# Swaps in a minibinder against a DNA methylase

The target is a DNA methylase from the Bacteroidota/Chlorobiota group.

Target sequence: MNDSTLAENLLPYDGIALYIPNFIEQHEASILYDILLDSIEWQRDIVKMFGKTHILNRKMAWYGDSDKKYSYSGISRSPISWTPELIKIKLLCESLCLHSFNSCLLNYYQDGIQGMGWHADNEKELGNNPIIASVSLGAVRTFRCKHRISHHTIDIALESGSLLIMKGSMQHNWVHSLPISRRVKDARINCTFRTIIE

Starting binder sequence: MSYDKETIKKAIEAVKEFLKKNSDNEIGLKVLEDIKELIEKGELSKESLEKIIEKYDVKYEDIIKLLNLIQEKDPDFDWEVIISQN

The two are predicted to dock like this:
């Protein structure tokens, strides 16, 4: 049963996070992982800070509707046009979330020493209380949420083929991260579907 | 504090090397050194970060990016909890 109405909210308050294991069947998830690894136009992520640009080891790609502009971590980019595989995943997410997405941020974590620090998806272009669908493929990684005021912490193991839905006031009240894990040797692809509002 | 001093020291050295690579980020290195001293003294706080912002005329967002880089190398270094408690 992959219906979001059956999933329990993982957050105790101030937001909604729903975890759906086996959103994509395991064999299909393995096939999609291989296809995306080969077909996505991966670029090393960059960060601008203190007036300088630095190249990160983590890889990323921006896909989406051609008329959107995306800004993430101080970086403005033009979207790459959807692939058939990304459209398939997008439509599955839209059907379950009952919501339209127009962008997908992909992240490629080559092993467990690649991670992402505390942040929220609260850019102005996402609007108030965005609905975000995060599909994981490959290695299992911990997703960590922390409430900004109470510091209540929730850890979610993101399994291959799973969907994490984040909505309500979550991006306002919580931060999240992908901590490093030296035990994890295999790679993970994450597809984060969002709605950019002009 | 829920972080180990030797582990955080290694994380800071890794971030130092990152700031040198492909860019001579002199301001970033100075900010990192000040943050290192604050961590060592247990004085990392919202107030001490505000003093760094004034000292170097830098953006708060850039300090957050730097702190996040340290935390990526040492996940037990929960800077947001530390600055909220100090």
């Amino acid at each position: 049963m992959n219906d979001s109405t059956l999933a329990e909210n993982l957050l105790p308050y101030d937001g909604i996070a729903l975890y759906i294991p086996n959103f994509i069947e395991q064999h299909e998830a393995s096939i999609l992982y291989d296809i995306l690894l080969d077909s996505i136009e991966w670029q090393r992520d960059i960060v601008k800070m203190f007036g300088k640009t630095h190249i990160l080891n983590r890889k990323m790609a921006w896909y989406g509707d051609s008329d959107k502009k995306y800004s993430y971590s101080g970086i403005s980019r033009s979207p790459i046009s959807w692939t058939p595989e990304l459209i398939k995943i997008k439509l599955l997410c839209e059907s379950l979330c009952l919501h339209s997405f127009n962008s997908c941020l992909l992240n490629y974590y080559q092993d467990g020493i690649q991670g992402m620090g505390w942040h929220a998806d609260n850019e102005k272009e996402l609007g108030n209380n965005p609905i975000i669908a995060s599909v994981s493929l490959g290695a299992v990684r911990t997703f960590r949420c922390k409430h900004r005021i109470s510091h209540h912490t929730i850890d979610i193991a993101l399994e291959s083929g799973s969907l994490l839905i984040m909505k309500g006031s979550m991006q306002h009240n919580w931060v999240h991260s992908l901590p490093i894990s030296r035990r994890v040797k295999d790679a993970r692809i994450n597809c984060t579907f969002r709605t950019i509002i002009e | 504090m829920s972080y180990d001093k030797e582990t955080i020291k290694k994380a800071i050295e890794a971030v130092k090397e990152f700031l040198k690579k492909n860019s001579d980020n002199e301001i970033g290195l100075k900010v990192l050194e000040d943050i290192k001293e604050l961590i060592e003294k247990g004085e990392l706080s919202k107030e001490s970060l505000e003093k760094i912002i004034e000292k170097y005329d830098v953006k708060y967002e850039d300090i957050i990016k730097l702190l996040n880089l340290i935390q990526e190398k040492d996940p037990d270094f929960d800077w947001e909890v530390i600055i909220s408690q100090n």

All structures and outcomes here are computed predictions, and none has been measured in the laboratory.

## G28Q/E72P

Would the G28Q/E72P variant bind the target better or worse than the starting binder?

Result: Worse, by prediction, so the start remains the parent sequence. Binder Q28 gains contact with target F50, but P72 gives up the glutamate's salt bridge to target R58 and hydrogen bond to the G117 backbone, and the binder shifts. Proline may also strain helix 4, though the swaps cannot be judged separately.

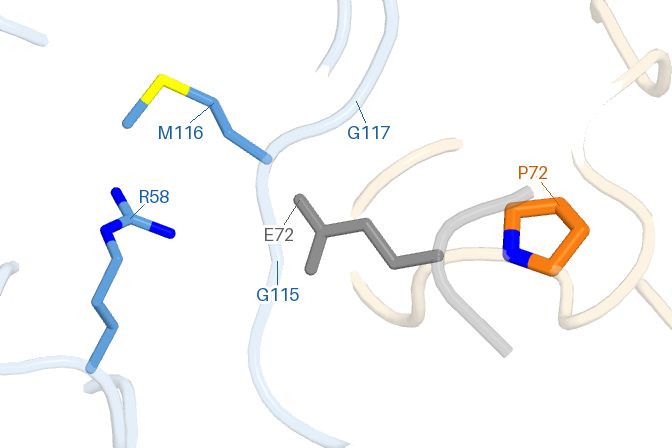
E72P near target R58, G115, M116 and G117, with the old side chain gray, the new one orange and target residues blue. The close-ups each come from a single predicted structure, whose polar contacts are dashed; the discussion ignores those that don't recur across predictions.

## E50K

Can E50K be regarded as beneficial for engagement of the target?

Result: No, it is predicted to be inconsequential, and it is not kept. Neither side chain at this helix 3 position makes lasting contact with the target, which may be why reversing the charge matters little.

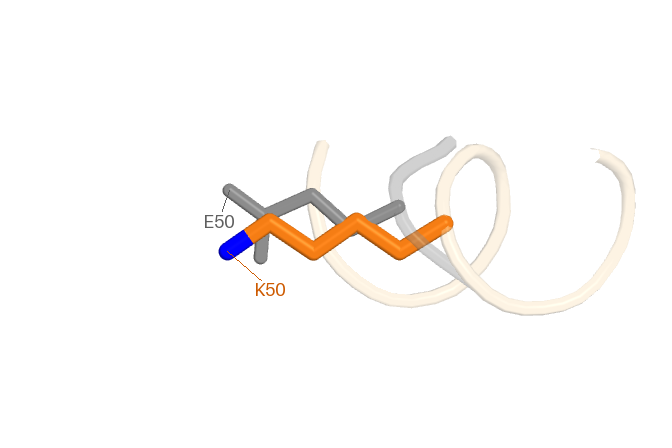
E50K, with no target residue near enough to draw.

## D78E

What does D78E do to binding?

Result: It impairs predicted binding. In a binder loop, D78 hydrogen-bonds to target W118, rests against W118 and K146, and forms a salt bridge with K146. Glutamate keeps only the salt bridge, suggesting that length matters as well as charge.

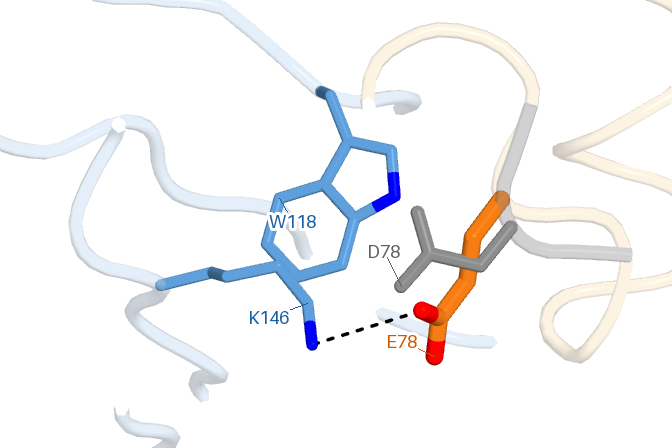
D78E beside target W118 and K146.

## F18L

Would the F18L variant bind better or worse than the parent sequence?

Result: Better, by prediction, and F18L is carried forward. In helix 1, binder F18 lies against target V47, M49, H54 and L56. Leucine keeps H54 and L56 and adds a backbone hydrogen bond to H54, while binder S23 and D24 gain hydrogen bonds to target K52. The smaller side chain may let the neighbouring loop settle, outweighing contacts lost at target G117 and W118.

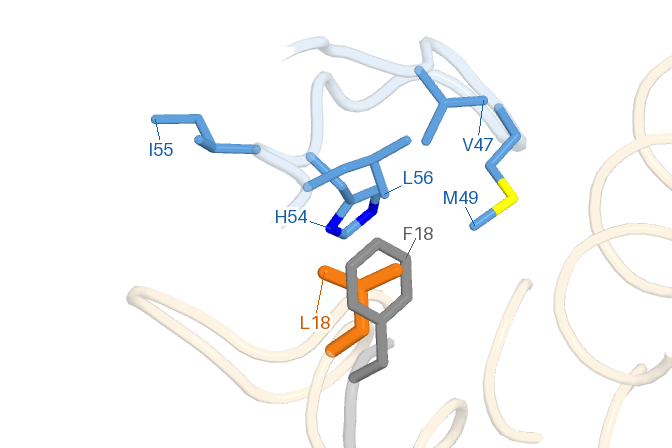
F18L with target V47, M49, H54, I55 and L56.

## D62Y/K73R

Is D62Y/K73R beneficial for engaging the target?

Result: No, it is predicted to be strongly detrimental. In helix 4, binder D62 touches target M49 and hydrogen-bonds to the F50 backbone, whereas binder K73 only grazes the target. The variant cannot be placed reliably, so its contacts are unknown, and this step isolates neither swap.

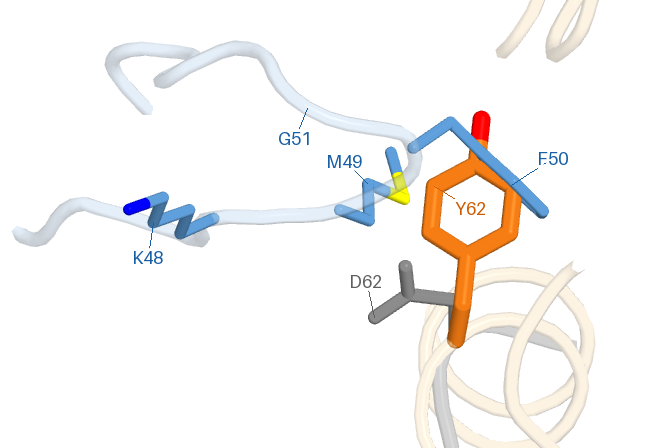
D62Y overlaid on the parent pose, with target K48, M49, F50 and G51.

## Q71P

How does Q71P affect binding?

Result: It greatly impairs predicted binding. Binder Q71 lies against target W118 and hydrogen-bonds to it; the variant has no dependable bound arrangement. Proline lacks both that side-chain amide and a backbone NH, so it probably disrupts helix 4 as well.

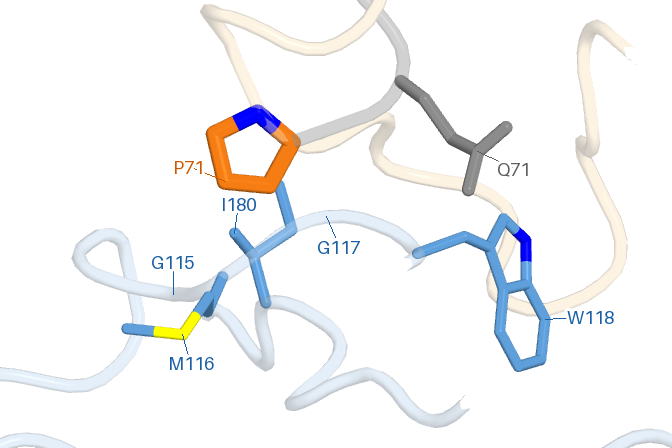
Q71P near target G115, M116, G117, W118 and I180.

## D62K

Would D62K make the binder better or worse than the parent sequence?

Result: Far worse, as modelled. How the variant sits on the target is uncertain. Lysine reverses the charge and its side chain cannot accept a hydrogen bond, so it is unlikely to replace binder D62 at the backbone of target F50.

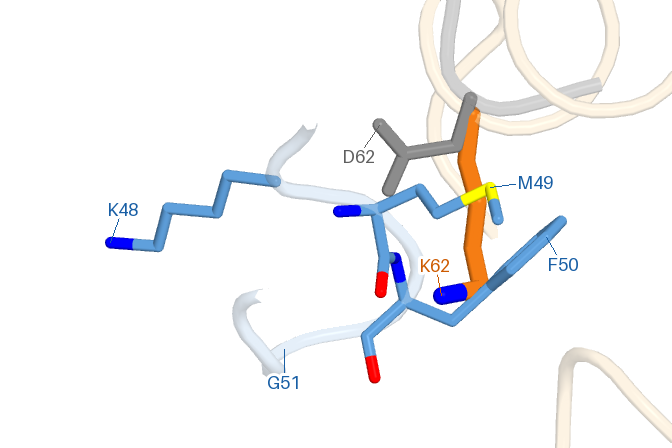
D62K overlaid on the parent pose, beside target K48, M49, F50 and G51.

## V58F

Can V58F be counted as beneficial?

Result: No, it is computed to be detrimental. Both side chains in this binder loop touch target F50, but with phenylalanine, binder I63 loses its own contact with F50, and binder S23 its hydrogen bond to target K52. The larger ring may crowd an already filled site.

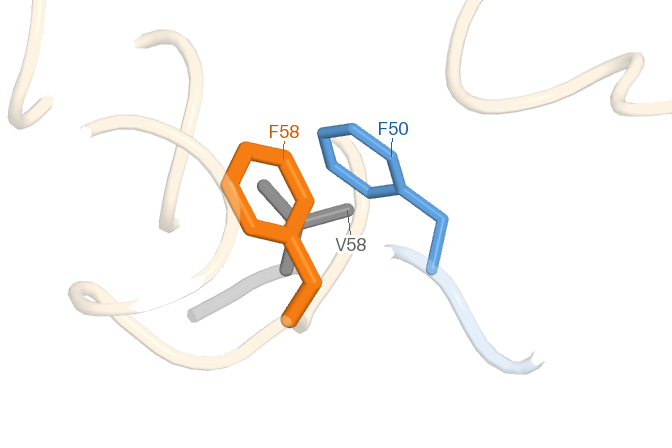
V58F next to target F50.

## K73F

What does K73F do to binding?

Result: It is expected to impair binding. From helix 4, binder K73 brushes target I113, I180 and R182, while phenylalanine brushes only I180. The ring apparently finds little to bury against, and the salt bridge between binder E80 and target K146 also disappears.

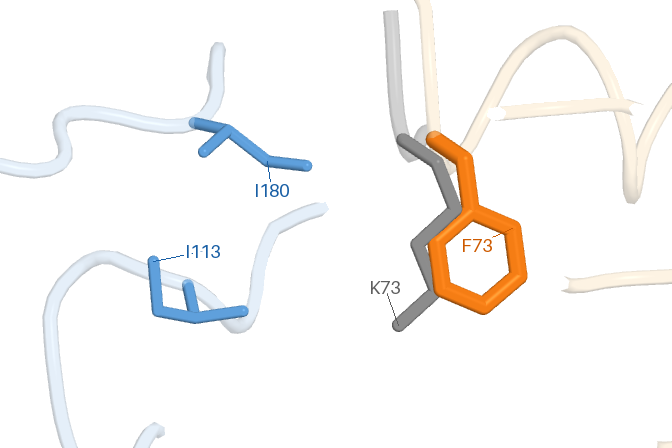
K73F with target I113 and I180.

## L18D

Would the L18D variant bind better or worse than the parent sequence?

Result: Worse, by prediction. Aspartate gives up leucine's packing against target H54 and L56, only skimming H54 and N57, and binder N25 also lets go of H54. Despite new hydrogen bonds elsewhere, this patch seems to need a nonpolar partner.

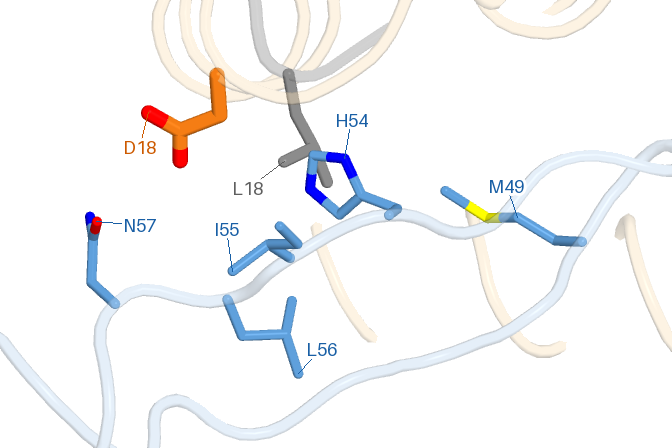
L18D with target M49, H54, I55, L56 and N57.

## I27F/E72F

Does I27F/E72F benefit engagement of the target?

Result: No, it is predicted to be highly detrimental. In helix 2, binder F27 loses the contact isoleucine makes with target F50. Binder F72 still meets target G115 and M116 but cannot form the salt bridge to R58. Either loss, or both, could be responsible.

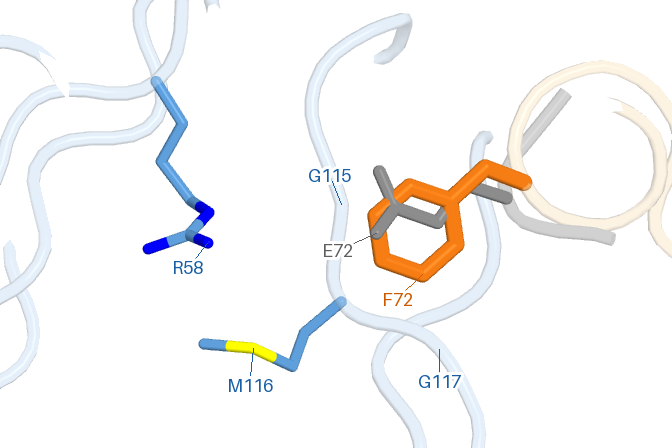
E72F beside target R58, G115, M116 and G117.

## N68W

What effect does N68W have on binding?

Result: It impairs modelled binding. In the parent sequence, N68 of helix 4 only grazes target G117 and W118. Tryptophan settles against G117, while binder D78 loses its packing against target K146. The added bulk may disturb the fit nearby.

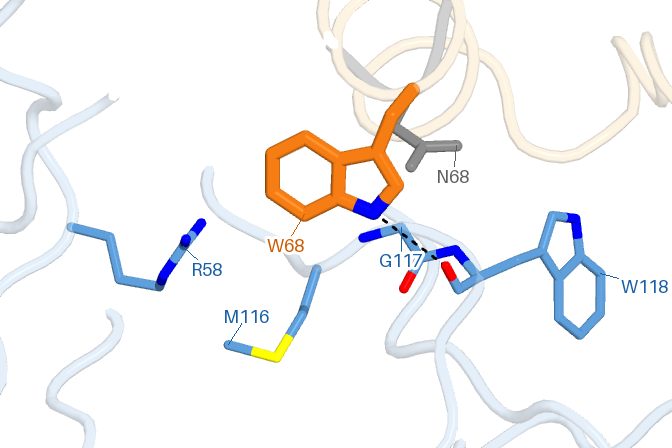
N68W near target R58, M116, G117 and W118.

## N25Q/V58I

Would N25Q/V58I bind better or worse than the parent sequence?

Result: Far worse, by prediction. Binder N25, in a loop, hydrogen-bonds to target H54 and the M49 backbone, and binder V58 touches target F50. No trustworthy complex emerges for the variant. Each swap adds just one carbon, which suggests a tight fit, but their effects cannot be separated.

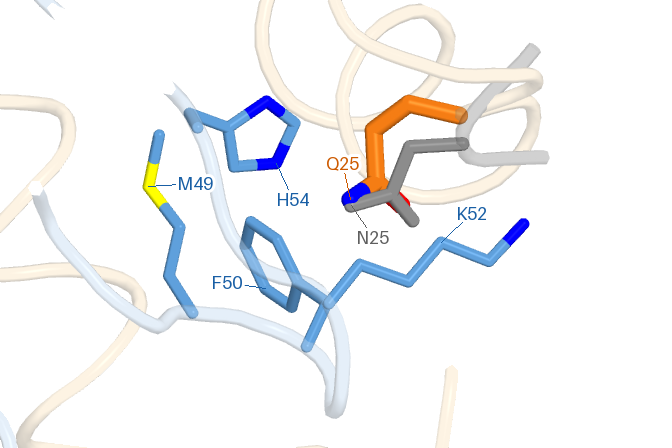
N25Q with target M49, F50, K52 and H54.

## E80D

Can E80D be regarded as beneficial?

Result: Yes, it is predicted to be beneficial, and it joins F18L in the parent sequence. Either acid at this helix 5 position forms a salt bridge with target K146. Binder Q71 now hydrogen-bonds to the backbone of target W118 instead of its side chain, but the contacts do not clearly explain the gain.

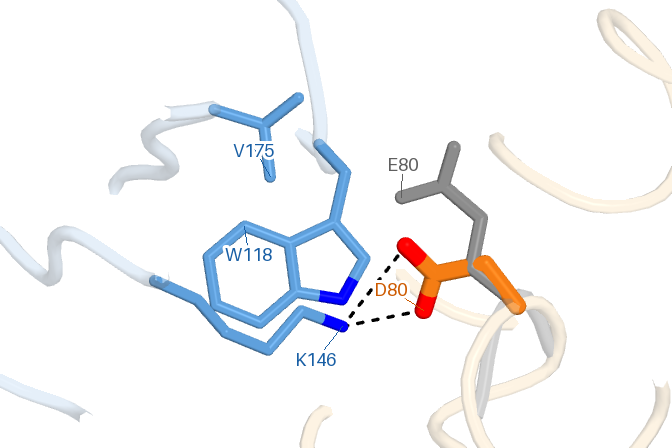
E80D with target W118, K146 and V175.

## W79E/N86S

What does W79E/N86S do to binding?

Result: It enhances predicted binding, and both swaps are kept. Binder W79, in a loop, hardly reaches target W118, and E79 has no stable contact. At the binder's C-terminus, where N86 makes no lasting contact, S86 lies against target W118 and forms a backbone hydrogen bond to R148. Binder I82 also meets W118, and binder D80 trades its salt bridge with target K146 for a hydrogen bond to H151. This rearrangement may explain the gain, though neither swap can be credited alone.

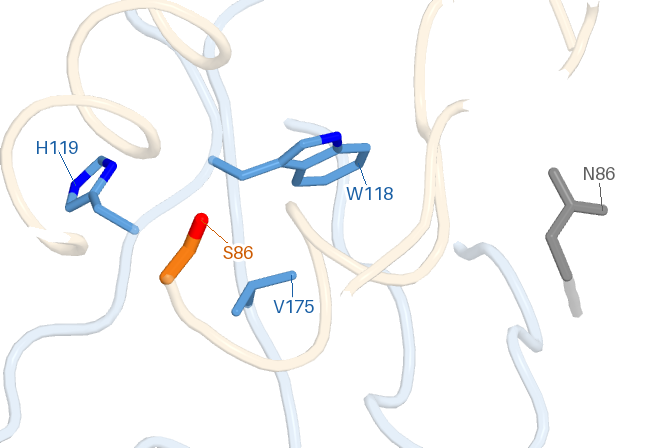
N86S with target W118, H119 and V175, the old binder overlaid on the new pose.

## N68F

Would the N68F variant bind better or worse than the parent sequence?

Result: Far worse, as computed. In the current parent sequence, N68 hydrogen-bonds to the backbone of target W118. Phenylalanine cannot do so and only skims W118, and binder S86 loses its contact there too. As with tryptophan, an aromatic ring seems to fit poorly.

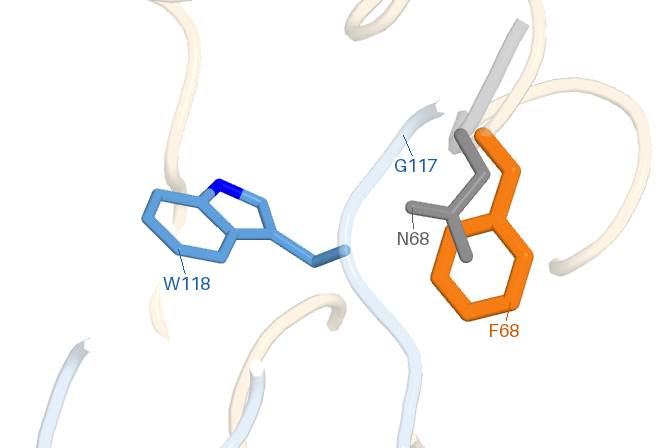
N68F beside target G117 and W118.

## P75F

Is P75F beneficial for engagement of the target?

Result: No, it is expected to be severely detrimental. Binder P75 nestles against target P179 and I180, whereas phenylalanine finds no steady partner. Binder D78 also loses its salt bridge to target K146, suggesting that proline's rigidity helps position the whole loop.

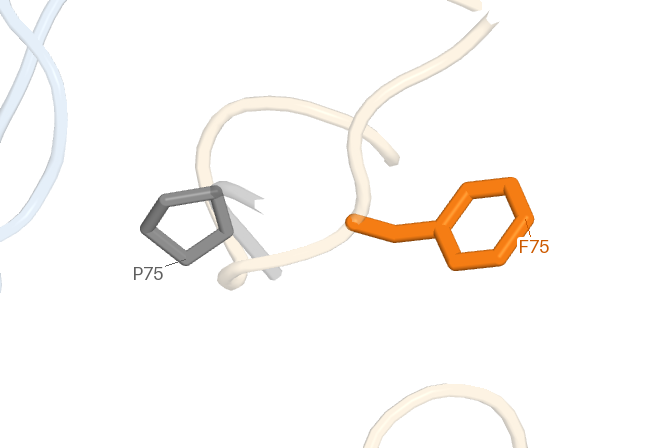
P75F, the old binder overlaid on the new pose, with no target residue near enough to draw.

## K73E

How does K73E change binding?

Result: It leaves predicted binding about the same and is not kept. Like lysine, binder E73 only brushes target I180 and R182. This peripheral position seems to accept either charge more readily than the phenylalanine tried earlier.

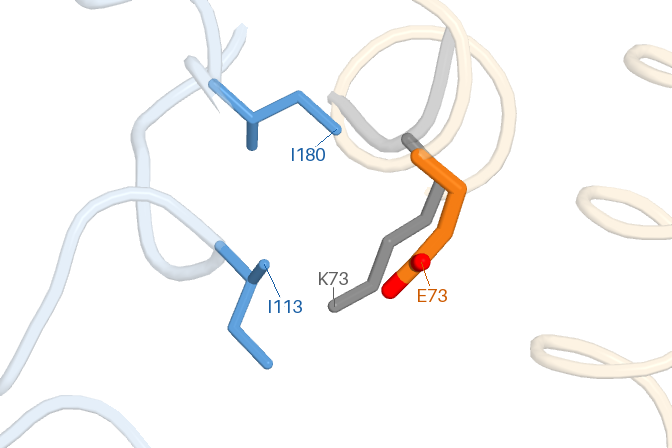
K73E near target I113 and I180.

## F18L/W79E/E80D/N86S

The best design overall carries F18L/W79E/E80D/N86S. It is predicted to bind far better than the start, and its interface is modelled with confidence.

Final binder sequence: MSYDKETIKKAIEAVKELLKKNSDNEIGLKVLEDIKELIEKGELSKESLEKIIEKYDVKYEDIIKLLNLIQEKDPDFDEDVIISQS

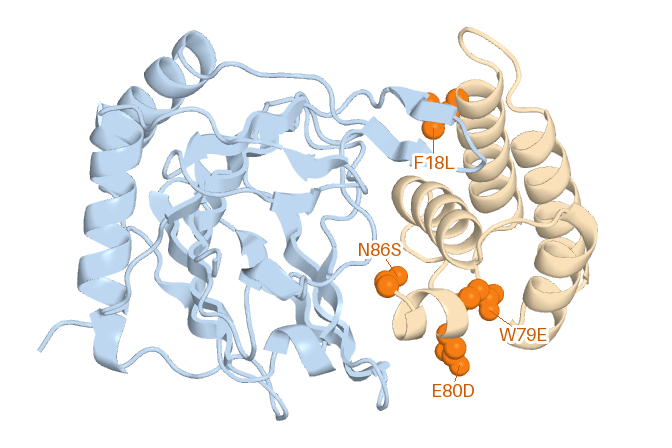
The final complex, with the target pale blue, the binder pale orange and the side chains changed by F18L/W79E/E80D/N86S as orange spheres.

## What does this target want from a binder?

Around target M49 and F50, the predictions favor aliphatic side chains, supplied by binder I27, V31, V58, I63, L66 and L69. Binder N25, D62 and K65 add hydrogen bonds to the target backbone there. Against target H54 and L56, leucine at binder position 18 is preferred to both phenylalanine and aspartate.

Along target G115 to W118, they favor polar side chains on an unbroken helix 4: binder N68 and Q71 for the W118 backbone, and binder E72 for a salt bridge to target R58. Binder P75 covers target P179 and I180. Short acids suit binder positions 78 and 80, facing target K146 and H151, while binder I82, I83 and S86 gather around target W118. Serine at position 86 is supported only together with E79.

The predictions weigh against aromatic swaps at binder positions 58, 68, 73 and 75, proline at 71 and lysine at 62. The unfavorable swaps at 25, 27, 28 and 72 occur only in pairs, so those warnings are less certain. Reversing the charge at 50 or 73, which have little or no target contact, is expected to offer little.